The target was an OB domain-containing protein from Archaea, possibly a single domain of it, with the sequence: MRQSKSTHRAKKTQAYRQKVSELVADSPVHRIELVLLRVYPRRMVYSDQYVGPVAAACGRDETGIVGVVLWNEQIEKVKVGDVLRIESGWCRSRNGELVVSTGKNGTMQILHR

The starting antibody Fv, numbered sequentially along its heavy (H:) and light (L:) chains, was: VH: QVQLVQSGAEVKKPGSSVKVSCKASGGTISSNFISWVRQAPGQGLEWMGWILPKRGITNYAQKFQGRVIITADESSNTAYMELNSLKSEDTAVYYCAKDANDEGIFGFIKENVGLDIWGQGTMVTVSS VL: DIVLTQTPLSLPVSLGDQASISCRSSQSMLDSILDSYLHWYLQKPGQSPKLLIYKVSNRASGVPDRFSGSGSGTDFTLKISRVEAEDLGVYFCSQPDTNQRSTFGAGTKLELK

Computed backbone of the complex, before any changes:
């Protein structure tokens, strides 16, 4: 019976921390942990779904570097050197580079300062 | 492909107002930034402001703050630019233009990508 | 407001020449993760402007590959590898500020010698 085995594997994959090297554009990010390397100046964004400040940033783990998008209060909460955890986030490609963020429904927490 | 067709040329006296229309066809513009850009004879391009029609949010160049009103009517797929207290230096061709908008950072936040579709322009002449 | 300085203001060429047009921004909005929002437009005589290059280096639909854009920080360049008659006209750069208010450069007229 294939159904019981696929159920067990699905639960195990939800426990894993994703790595930068495993990211796929236009896909959910269940959980990733990044050291914040740099935060760029913020800018205003006006769209159908979000109006407010956004800042680009760079984060890394042991497998690589990835762009991070911070928005609204997230910008003020972080400092370079923080270890961030993003859960239920999103990954997209921008001009050939991957970026991750919390998206609309994800969360961000600072694990270490 | 979206096309933008503007209202016809106008001759105005100083102190009056003008309202130029910009009707879109071939697609809705409700989720696109719609900019107004003018060009005085023999001069360069001057950005005046934009509207995001679905949210009704506007943003104006400081030079035009207080004199320009940009609106949109989603039901008619039309944007408008009204310029008040006209002066002779307001003589120009007025363009509307649609930002291409791409899916932005998260696939649902649109970003300005540049003005990919332009109207034909509306000549407004202000003379005494 | 951002000031965009284009050089040269007039660029006389022969057909087949390589042409290079510079745009310098008074403010850096460079972000290694997010594109700079520097765009190029061409206005041919008697026509509306047309988008040529968006976000520094991306060609708009239908734009020939002899056009290329490059740059970062405050310095941006548009190149035409082989000028053709239909390339004559005025080139404008454009960039928004952090509050999404745009400006245009003064223009560079590409014209025959």
């Amino acid at each position: 019976m294939r159904q019981s085995k696929s159920t067990h594997r699905a639960k195990k994959t939800q426990a894993y921390r994703q790595k930068v090297s495993e990211l796929v554009a236009d896909s959910p990010v269940h959980r990733i942990e990044l050291v914040l390397l740099r935060v760029y100046p913020r800018r205003m964004v006006y769209s159908d779904q979000y109006v407010g400040p956004v800042a680009a940033a760079c984060g890394r783990d042991e497998t690589g570097i990835v762009g991070v998008v911070l928005w609204n209060e997230q910008i003020e909460k972080v400092k370079v050197g923080d270890v961030l955890r993003i859960e239920s986030g999103w990954c997209r490609s921008r001009n050939g580079e991957l970026v991750v963020s919390t998206g609309k429904n994800g969360t961000m927490q600072i694990l270490h300062r | 492909q979206v096309q933008l067709v503007q209202s016809g040329a106008e001759v105005k006296k100083p102190g009056s107002s003008v309202k130029v229309s910009c009707k879109a066809s071939g697609g809705t513009i409700s989720s696109n930034f719609i900019s107004w850009v003018r060009q005085a004879p023999g001069q360069g391009l001057e950005w005046m402001g934009w509207i995001l029609p679905k949210r009704g949010i506007t943003n104006y160049a400081q030079k035009f703050q207080g004199r320009v009103i940009i609106t949109a009517d989603e039901s008619s797929n039309t944007a408008y630019m009204e310029l008040n207290s006209l002066k002779s230096e307001d003589t120009a061709v007025y363009y509307c233009a649609k930002d291409a908008n791409d899916e932005g950072i998260f696939g649902f936040i649109k970003e300005n990508v540049g003005l990919d579709i332009w109207g034909q322009g509306t000549m407004v002449t202000v003379s005494s | 407001d951002i000031v965009l300085t284009q050089t040269p203001l007039s660029l006389p060429v022969s057909l087949g020449d390589q042409a290079s047009i510079s745009c310098r921004s008074s403010q850096s909005m460079l972000d290694s993760i997010l594109d700079s929002y520097l765009h190029w437009y061409l206005q041919k005589p008697g026509q509306s402007p047309k988008l040529l290059i968006y976000k520094v280096s991306n060609r708009a639909s239908g734009v020939p590959d002899r056009f290329s854009g490059s740059g970062s920080g405050t310095d941006f360049t548009l190149k035409i590898s082989r000028v053709e008659a239909e390339d004559l006209g005025v080139y404008f750069c454009s960039q928004p500020d952090t509050n999404q208010r745009s400006t245009f450069g003064a223009g560079t007229k590409l014209e025959l010698k």

All structures and binding outcomes here are model predictions, and experiments might show otherwise.

Computationally, the binder carrying H:R55→W + L:L34→P bound less favorably than the reference, initially the starting design. H:R55 had hydrogen-bonded to the backbone of the target's S47 and D48 and lain against D48 and V51, while L:L34 had contacted target residues R43, A56 and R94. The variant could not be placed reliably, so its contacts were unknown. Losing arginine's flexible hydrogen-bond donor or constraining CDR-L1 with proline could each have been responsible.

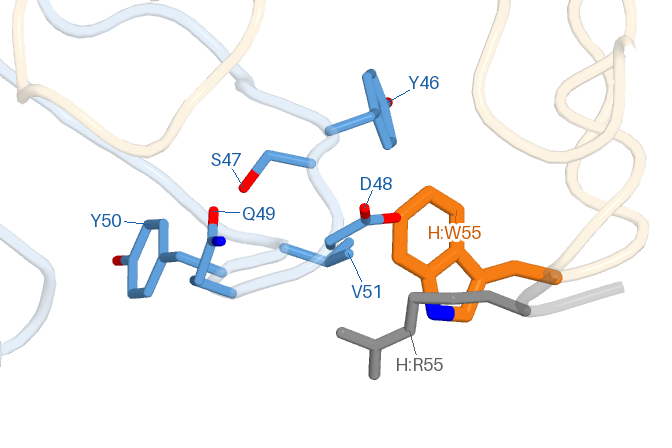
H:R55→W beside target residues Y46 to V51, with the old side chain in gray, the new one in orange and the target in blue. Only one of the repeated predictions is pictured each time, with dashes for its possible hydrogen bonds; the text follows the consensus of the predictions, so the two can differ.

The L:S32→G + L:Y37→H variant was predicted to bind about as well as the reference. Glycine gave up the serine's hydrogen bond to Y40, while histidine, like the tyrosine, only grazed R43. Elsewhere, H:E103 gained a salt bridge with R92 and H:F108 lost contact with K104. The bond to Y40 appeared dispensable or readily compensated.

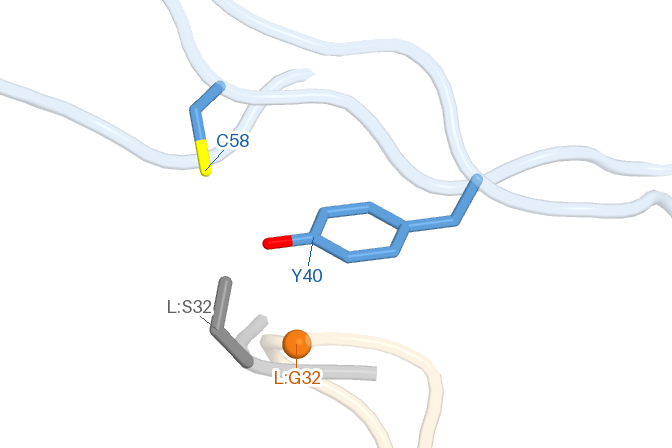
L:S32→G with target residues Y40 and C58.

The H:G107→T + L:N99→T variant was expected to leave the binder just as able to bind. Threonine at H:107 rested against W90 and R92, where glycine had only brushed R92, and L:99 stayed at the fringe of M44 and Y46. The added contact in CDR-H3 brought no evident benefit.

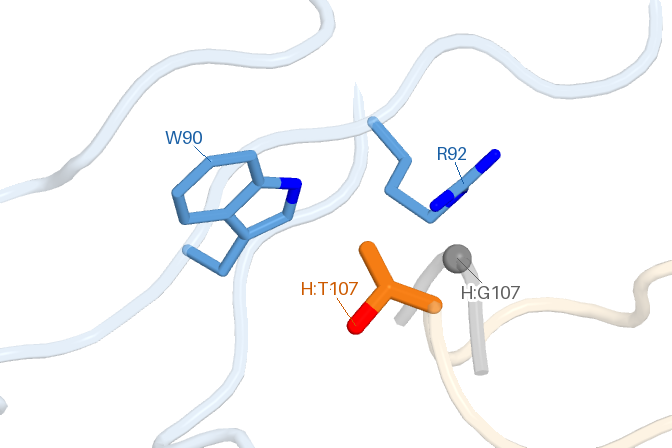
H:G107→T with target residues W90 and R92.

In the model, H:R55→W + L:T98→I appeared to leave the binder worse at binding. L:T98 had lain against R43 and formed a backbone-to-backbone hydrogen bond with M44. Again no dependable pose emerged. Sharing H:R55→W with the first trial cast suspicion on a bulky ring beside the S47–D48 loop, although that substitution was never tested alone.

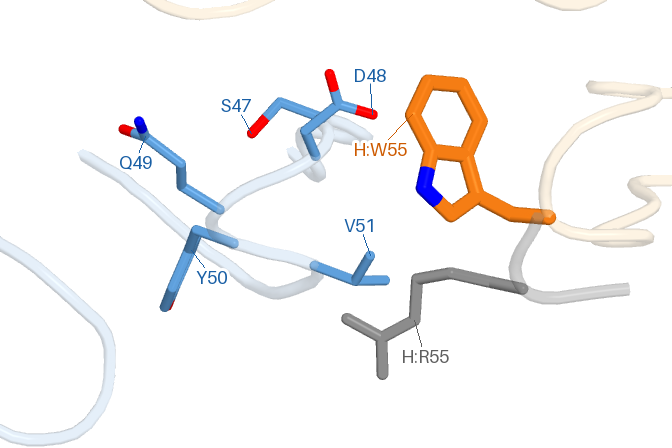
H:R55→W with target residues S47 to V51.

Computationally, H:I105→F + H:F108→T gave binding comparable to the reference. The larger side chain at H:105 retained the V69 contact and the backbone hydrogen bond to R92, and also reached R94 and V99. Threonine at H:108 lost the ring's contacts with W71, G103 and K104, but stayed on Q49 and made a backbone hydrogen bond to S47. Gains and losses in CDR-H3 may have cancelled.

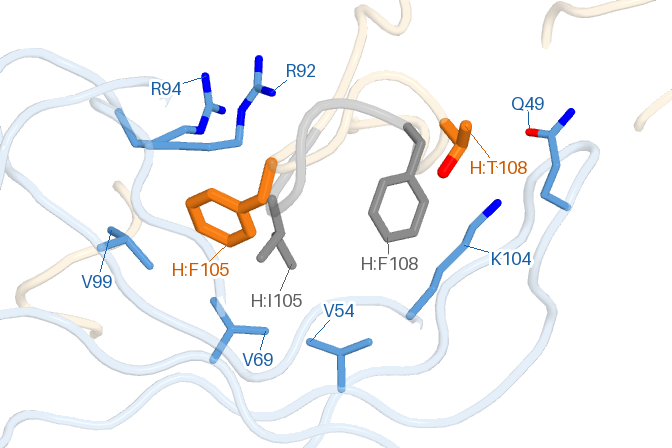
H:I105→F + H:F108→T among target residues Q49, V69, R92, R94, V99 and K104.

The H:S31→H + H:F108→Y variant was no different from the reference in predicted binding. Histidine preserved the hydrogen bond to D48, whereas tyrosine kept only W71 among the phenylalanine's partners. Nearby contacts shifted, with H:F106 exchanging S101 for V54 and H:G104 losing its backbone bond to R92. At this stage H:108 seemed tolerant of change.

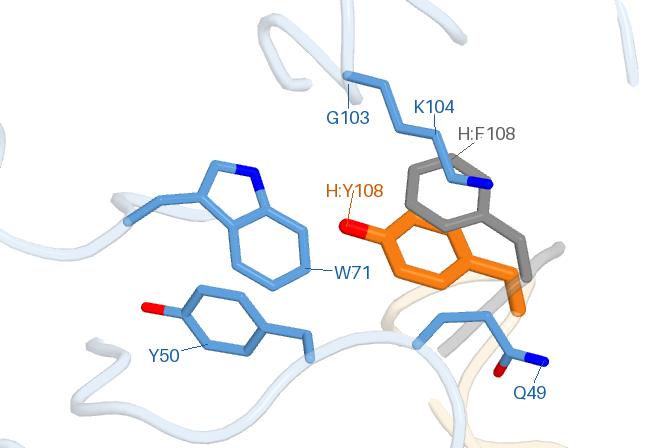
H:F108→Y with target residues Q49, Y50, W71, G103 and K104.

H:S31→A + L:Y37→N was expected to leave binding essentially unchanged. Alanine could not hydrogen-bond to D48, but H:K54 formed a salt bridge with that residue, perhaps making up the loss. Asparagine at L:37 remained marginal to R43, as the tyrosine had been.

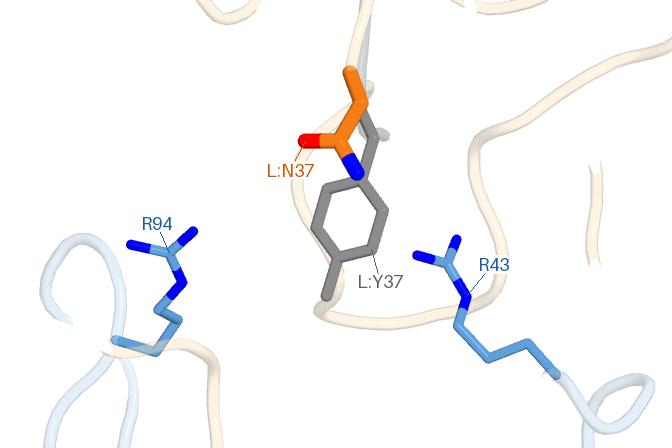
L:Y37→N with target residues R43 and R94.

In the model, L:S32→N + L:T98→E left the binder far better at binding, and this variant became the reference. Asparagine lost the hydrogen bond to Y40, while glutamate kept the threonine's contact with R43 and its backbone bond to M44. H:K54 paired with D48 and H:F106 moved from S101 to V54, but both shifts had occurred earlier without benefit. The contacts therefore did not explain so large a gain. A negative charge near R42 and R43 plausibly helped, although the glutamate formed no salt bridge and was not tested separately.

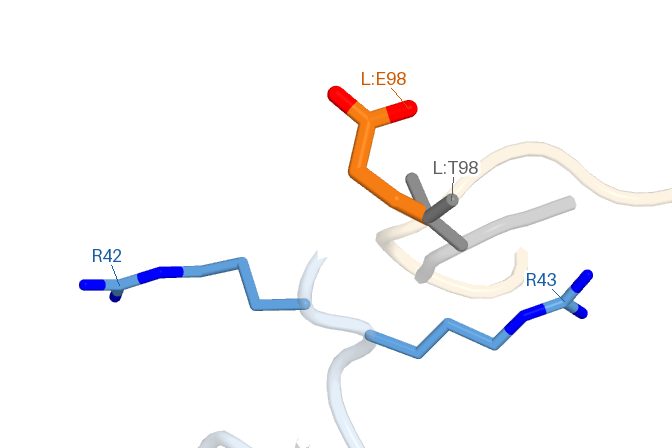
L:T98→E with target residues R42 and R43.

Computationally, the binder carrying L:Y37→F + L:K55→P bound less favorably than the new reference. L:Y37 now lay against R43, and phenylalanine, lacking the hydroxyl, did not hold that contact. Proline removed a positive charge close to R94, which might have been expected to help. H:F106 also shifted from V54 toward W90, R92 and V99. Losing the R43 contact or distorting CDR-L2 may have outweighed any electrostatic relief.

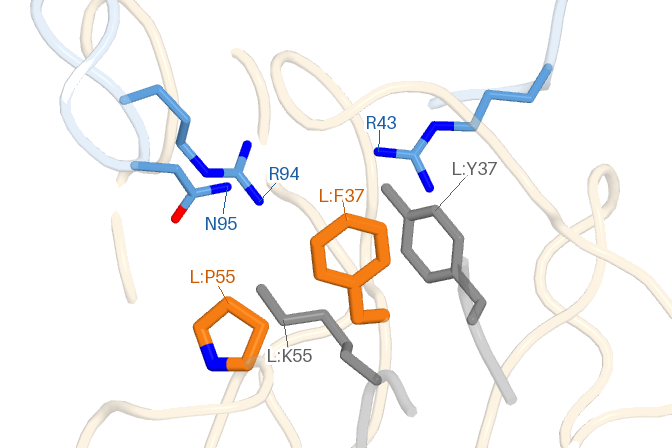
L:Y37→F + L:K55→P with target residues R43, R94 and N95.

The H:D99→S + H:F106→Y variant was a stronger predicted binder than the reference and replaced it. Neither residue at H:99 engaged the target consistently. H:F106 had occupied a hydrophobic patch formed by V45, V54, A55, A56 and V69, whereas the more polar tyrosine lay against R94 and V99. H:E111 gained a salt bridge with R43, and L:D35 lost its hydrogen bond to N95. Either substitution could have resettled CDR-H3, with the serine acting indirectly.

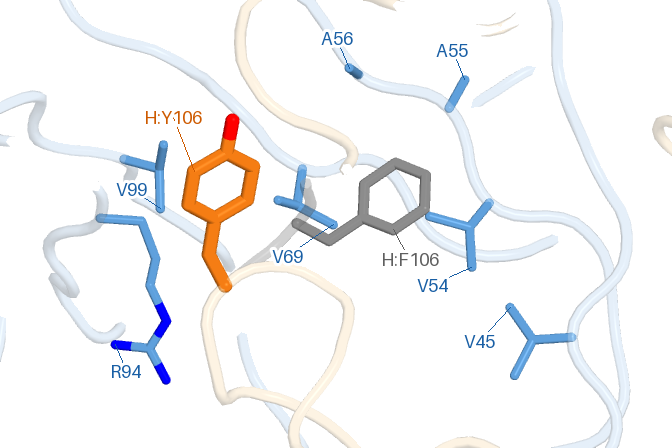
H:F106→Y with target residues V45, V54, A55, A56, V69, R94 and V99.

H:L52→F + H:N112→Q was expected to leave the binder better able to bind, and the pair was carried forward into the reference. Leucine had contacted Y46, and the broader phenylalanine covered both Y46 and S47. Glutamine preserved the asparagine's hydrogen bond to the Y46 backbone. Elsewhere, H:Y106 reached V45 and H:K54 settled against D48, while H:R55 lost its bond to the S47 backbone. Fuller coverage of this edge of the target was a plausible source of the gain.

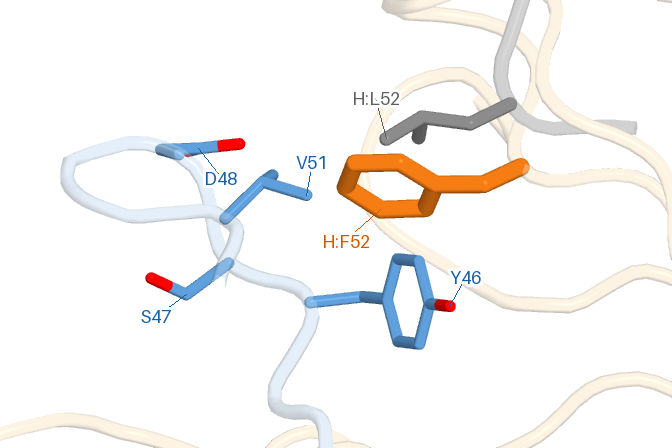
H:L52→F with target residues Y46, S47, D48 and V51.

In the model, H:I105→Q + L:D31→F left the binder no better or worse at binding. Glutamine made a backbone hydrogen bond to R94, which isoleucine had only skimmed, and phenylalanine lay against P41 as aspartate had. Accepting such different chemistry suggested that neither side chain was critical.

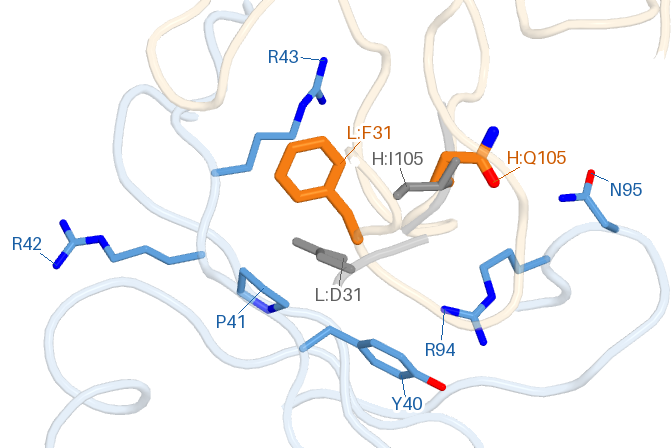
L:D31→F + H:I105→Q near target residues Y40, P41, R94 and N95, with the old binder superimposed on the new pose.

Computationally, H:K110→T + L:L34→F compared unfavorably with the reference in binding. H:110 stayed peripheral, near Y46 and S47. Phenylalanine at L:34 abandoned the leucine's contact with R43, instead touching V99 and forming a backbone hydrogen bond to N95, while L:D35 gained a salt bridge with R94. These additions apparently did not compensate, and leucine may simply have fitted better beside R43.

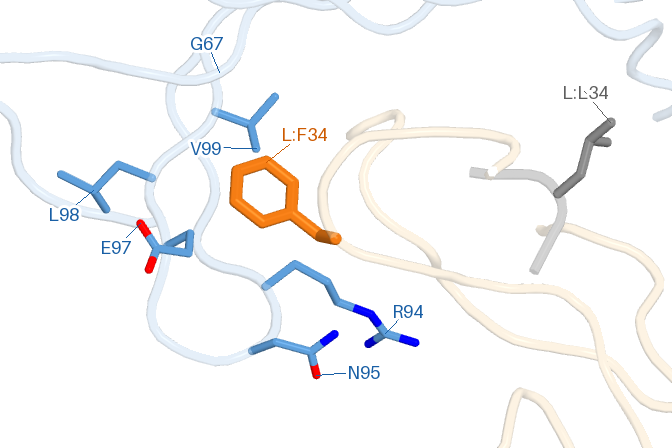
L:L34→F near target residues R94, N95 and V99, with the old binder superimposed on the new pose.

The H:F108→P + H:K110→L variant was a far weaker predicted binder than the reference. By now H:F108 had moved into a largely hydrophobic site lined by V69, W71, W90, R92, V99, V100 and S101. Proline made only glancing contact with Q49 and R92, and H:110 remained marginal. H:F52, H:Y106 and H:I109 also lost contacts with Y46, A56 and V45, respectively. Emptying the site and constraining the loop probably caused the decline, since threonine and tyrosine had been tolerated at H:108 when the ring lay elsewhere.

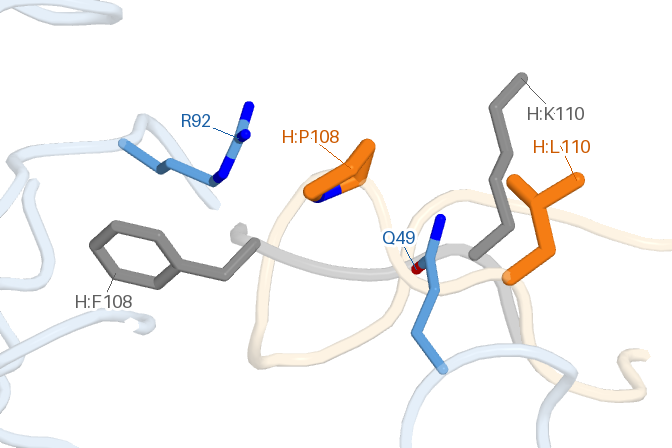
H:F108→P + H:K110→L near target residues Q49 and R92, with the old binder superimposed on the new pose.

L:Y37→Q + L:Q100→I was expected to leave the binder far less able to bind. L:Y37 had both lain against R43 and hydrogen-bonded to it, whereas glutamine scarcely reached it. Isoleucine at L:100 kept the Y46 contact but could not reproduce the side-chain hydrogen bond to the M44 backbone. Losing these neighboring polar anchors was the likely cause, though their shares could not be separated. The earlier tolerated changes at L:37 had come while the tyrosine was still peripheral.

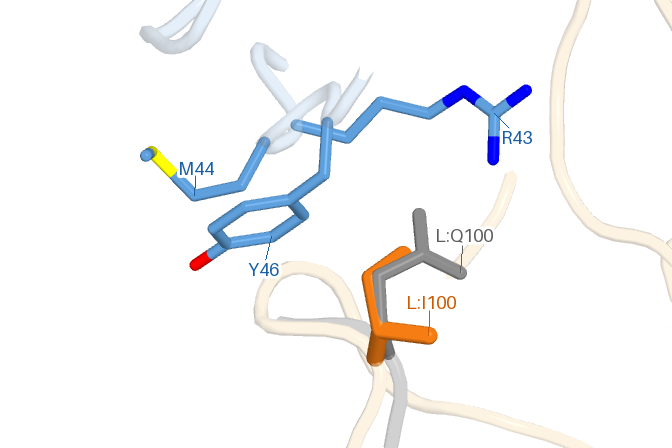
L:Q100→I with target residues R43, M44 and Y46.

The best design was thus the reference established in the eleventh trial, carrying H:L52→F + H:D99→S + H:F106→Y + H:N112→Q + L:S32→N + L:T98→E. It was predicted to bind far better than the starting design, with a confidently modelled interface.

Its sequence was: VH: QVQLVQSGAEVKKPGSSVKVSCKASGGTISSNFISWVRQAPGQGLEWMGWIFPKRGITNYAQKFQGRVIITADESSNTAYMELNSLKSEDTAVYYCAKSANDEGIYGFIKEQVGLDIWGQGTMVTVSS VL: DIVLTQTPLSLPVSLGDQASISCRSSQSMLDNILDSYLHWYLQKPGQSPKLLIYKVSNRASGVPDRFSGSGSGTDFTLKISRVEAEDLGVYFCSQPDENQRSTFGAGTKLELK

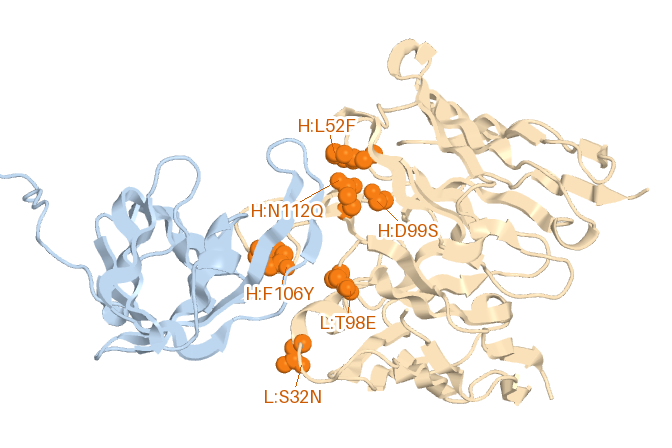
The final complex, with the target in pale blue, the binder in pale orange and the substituted side chains as orange spheres.

Overall, the predictions favored a binder that filled the target's hydrophobic strand surface with large CDR-H3 side chains: H:F108 among V69, W71 and W90, H:Y106 on V45, V54, A56 and V69, and H:I109 on V45 and W71. Around Y46 they favored the aromatic rings of H:F33, H:W50 and H:F52, with H:K54 supplying a positive charge for D48. R43 was best met by the acidic H:E111 and L:E98, the hydroxyl-bearing ring of L:Y37 and the aliphatic L:L34. The amides of L:Q100 and H:Q112 suited the exposed backbone of M44 and Y46, while H:31, H:105 and L:31 appeared permissive.

The predictions disfavored variants with tryptophan at H:55, phenylalanine at L:34, or proline at L:34, L:55 or H:108, as well as those that removed the hydrogen-bonding groups of L:Y37 and L:Q100 from the settled interface. Because substitutions always came in pairs, these preferences remained inferences, and a position that was tolerant in one pose could become important in another.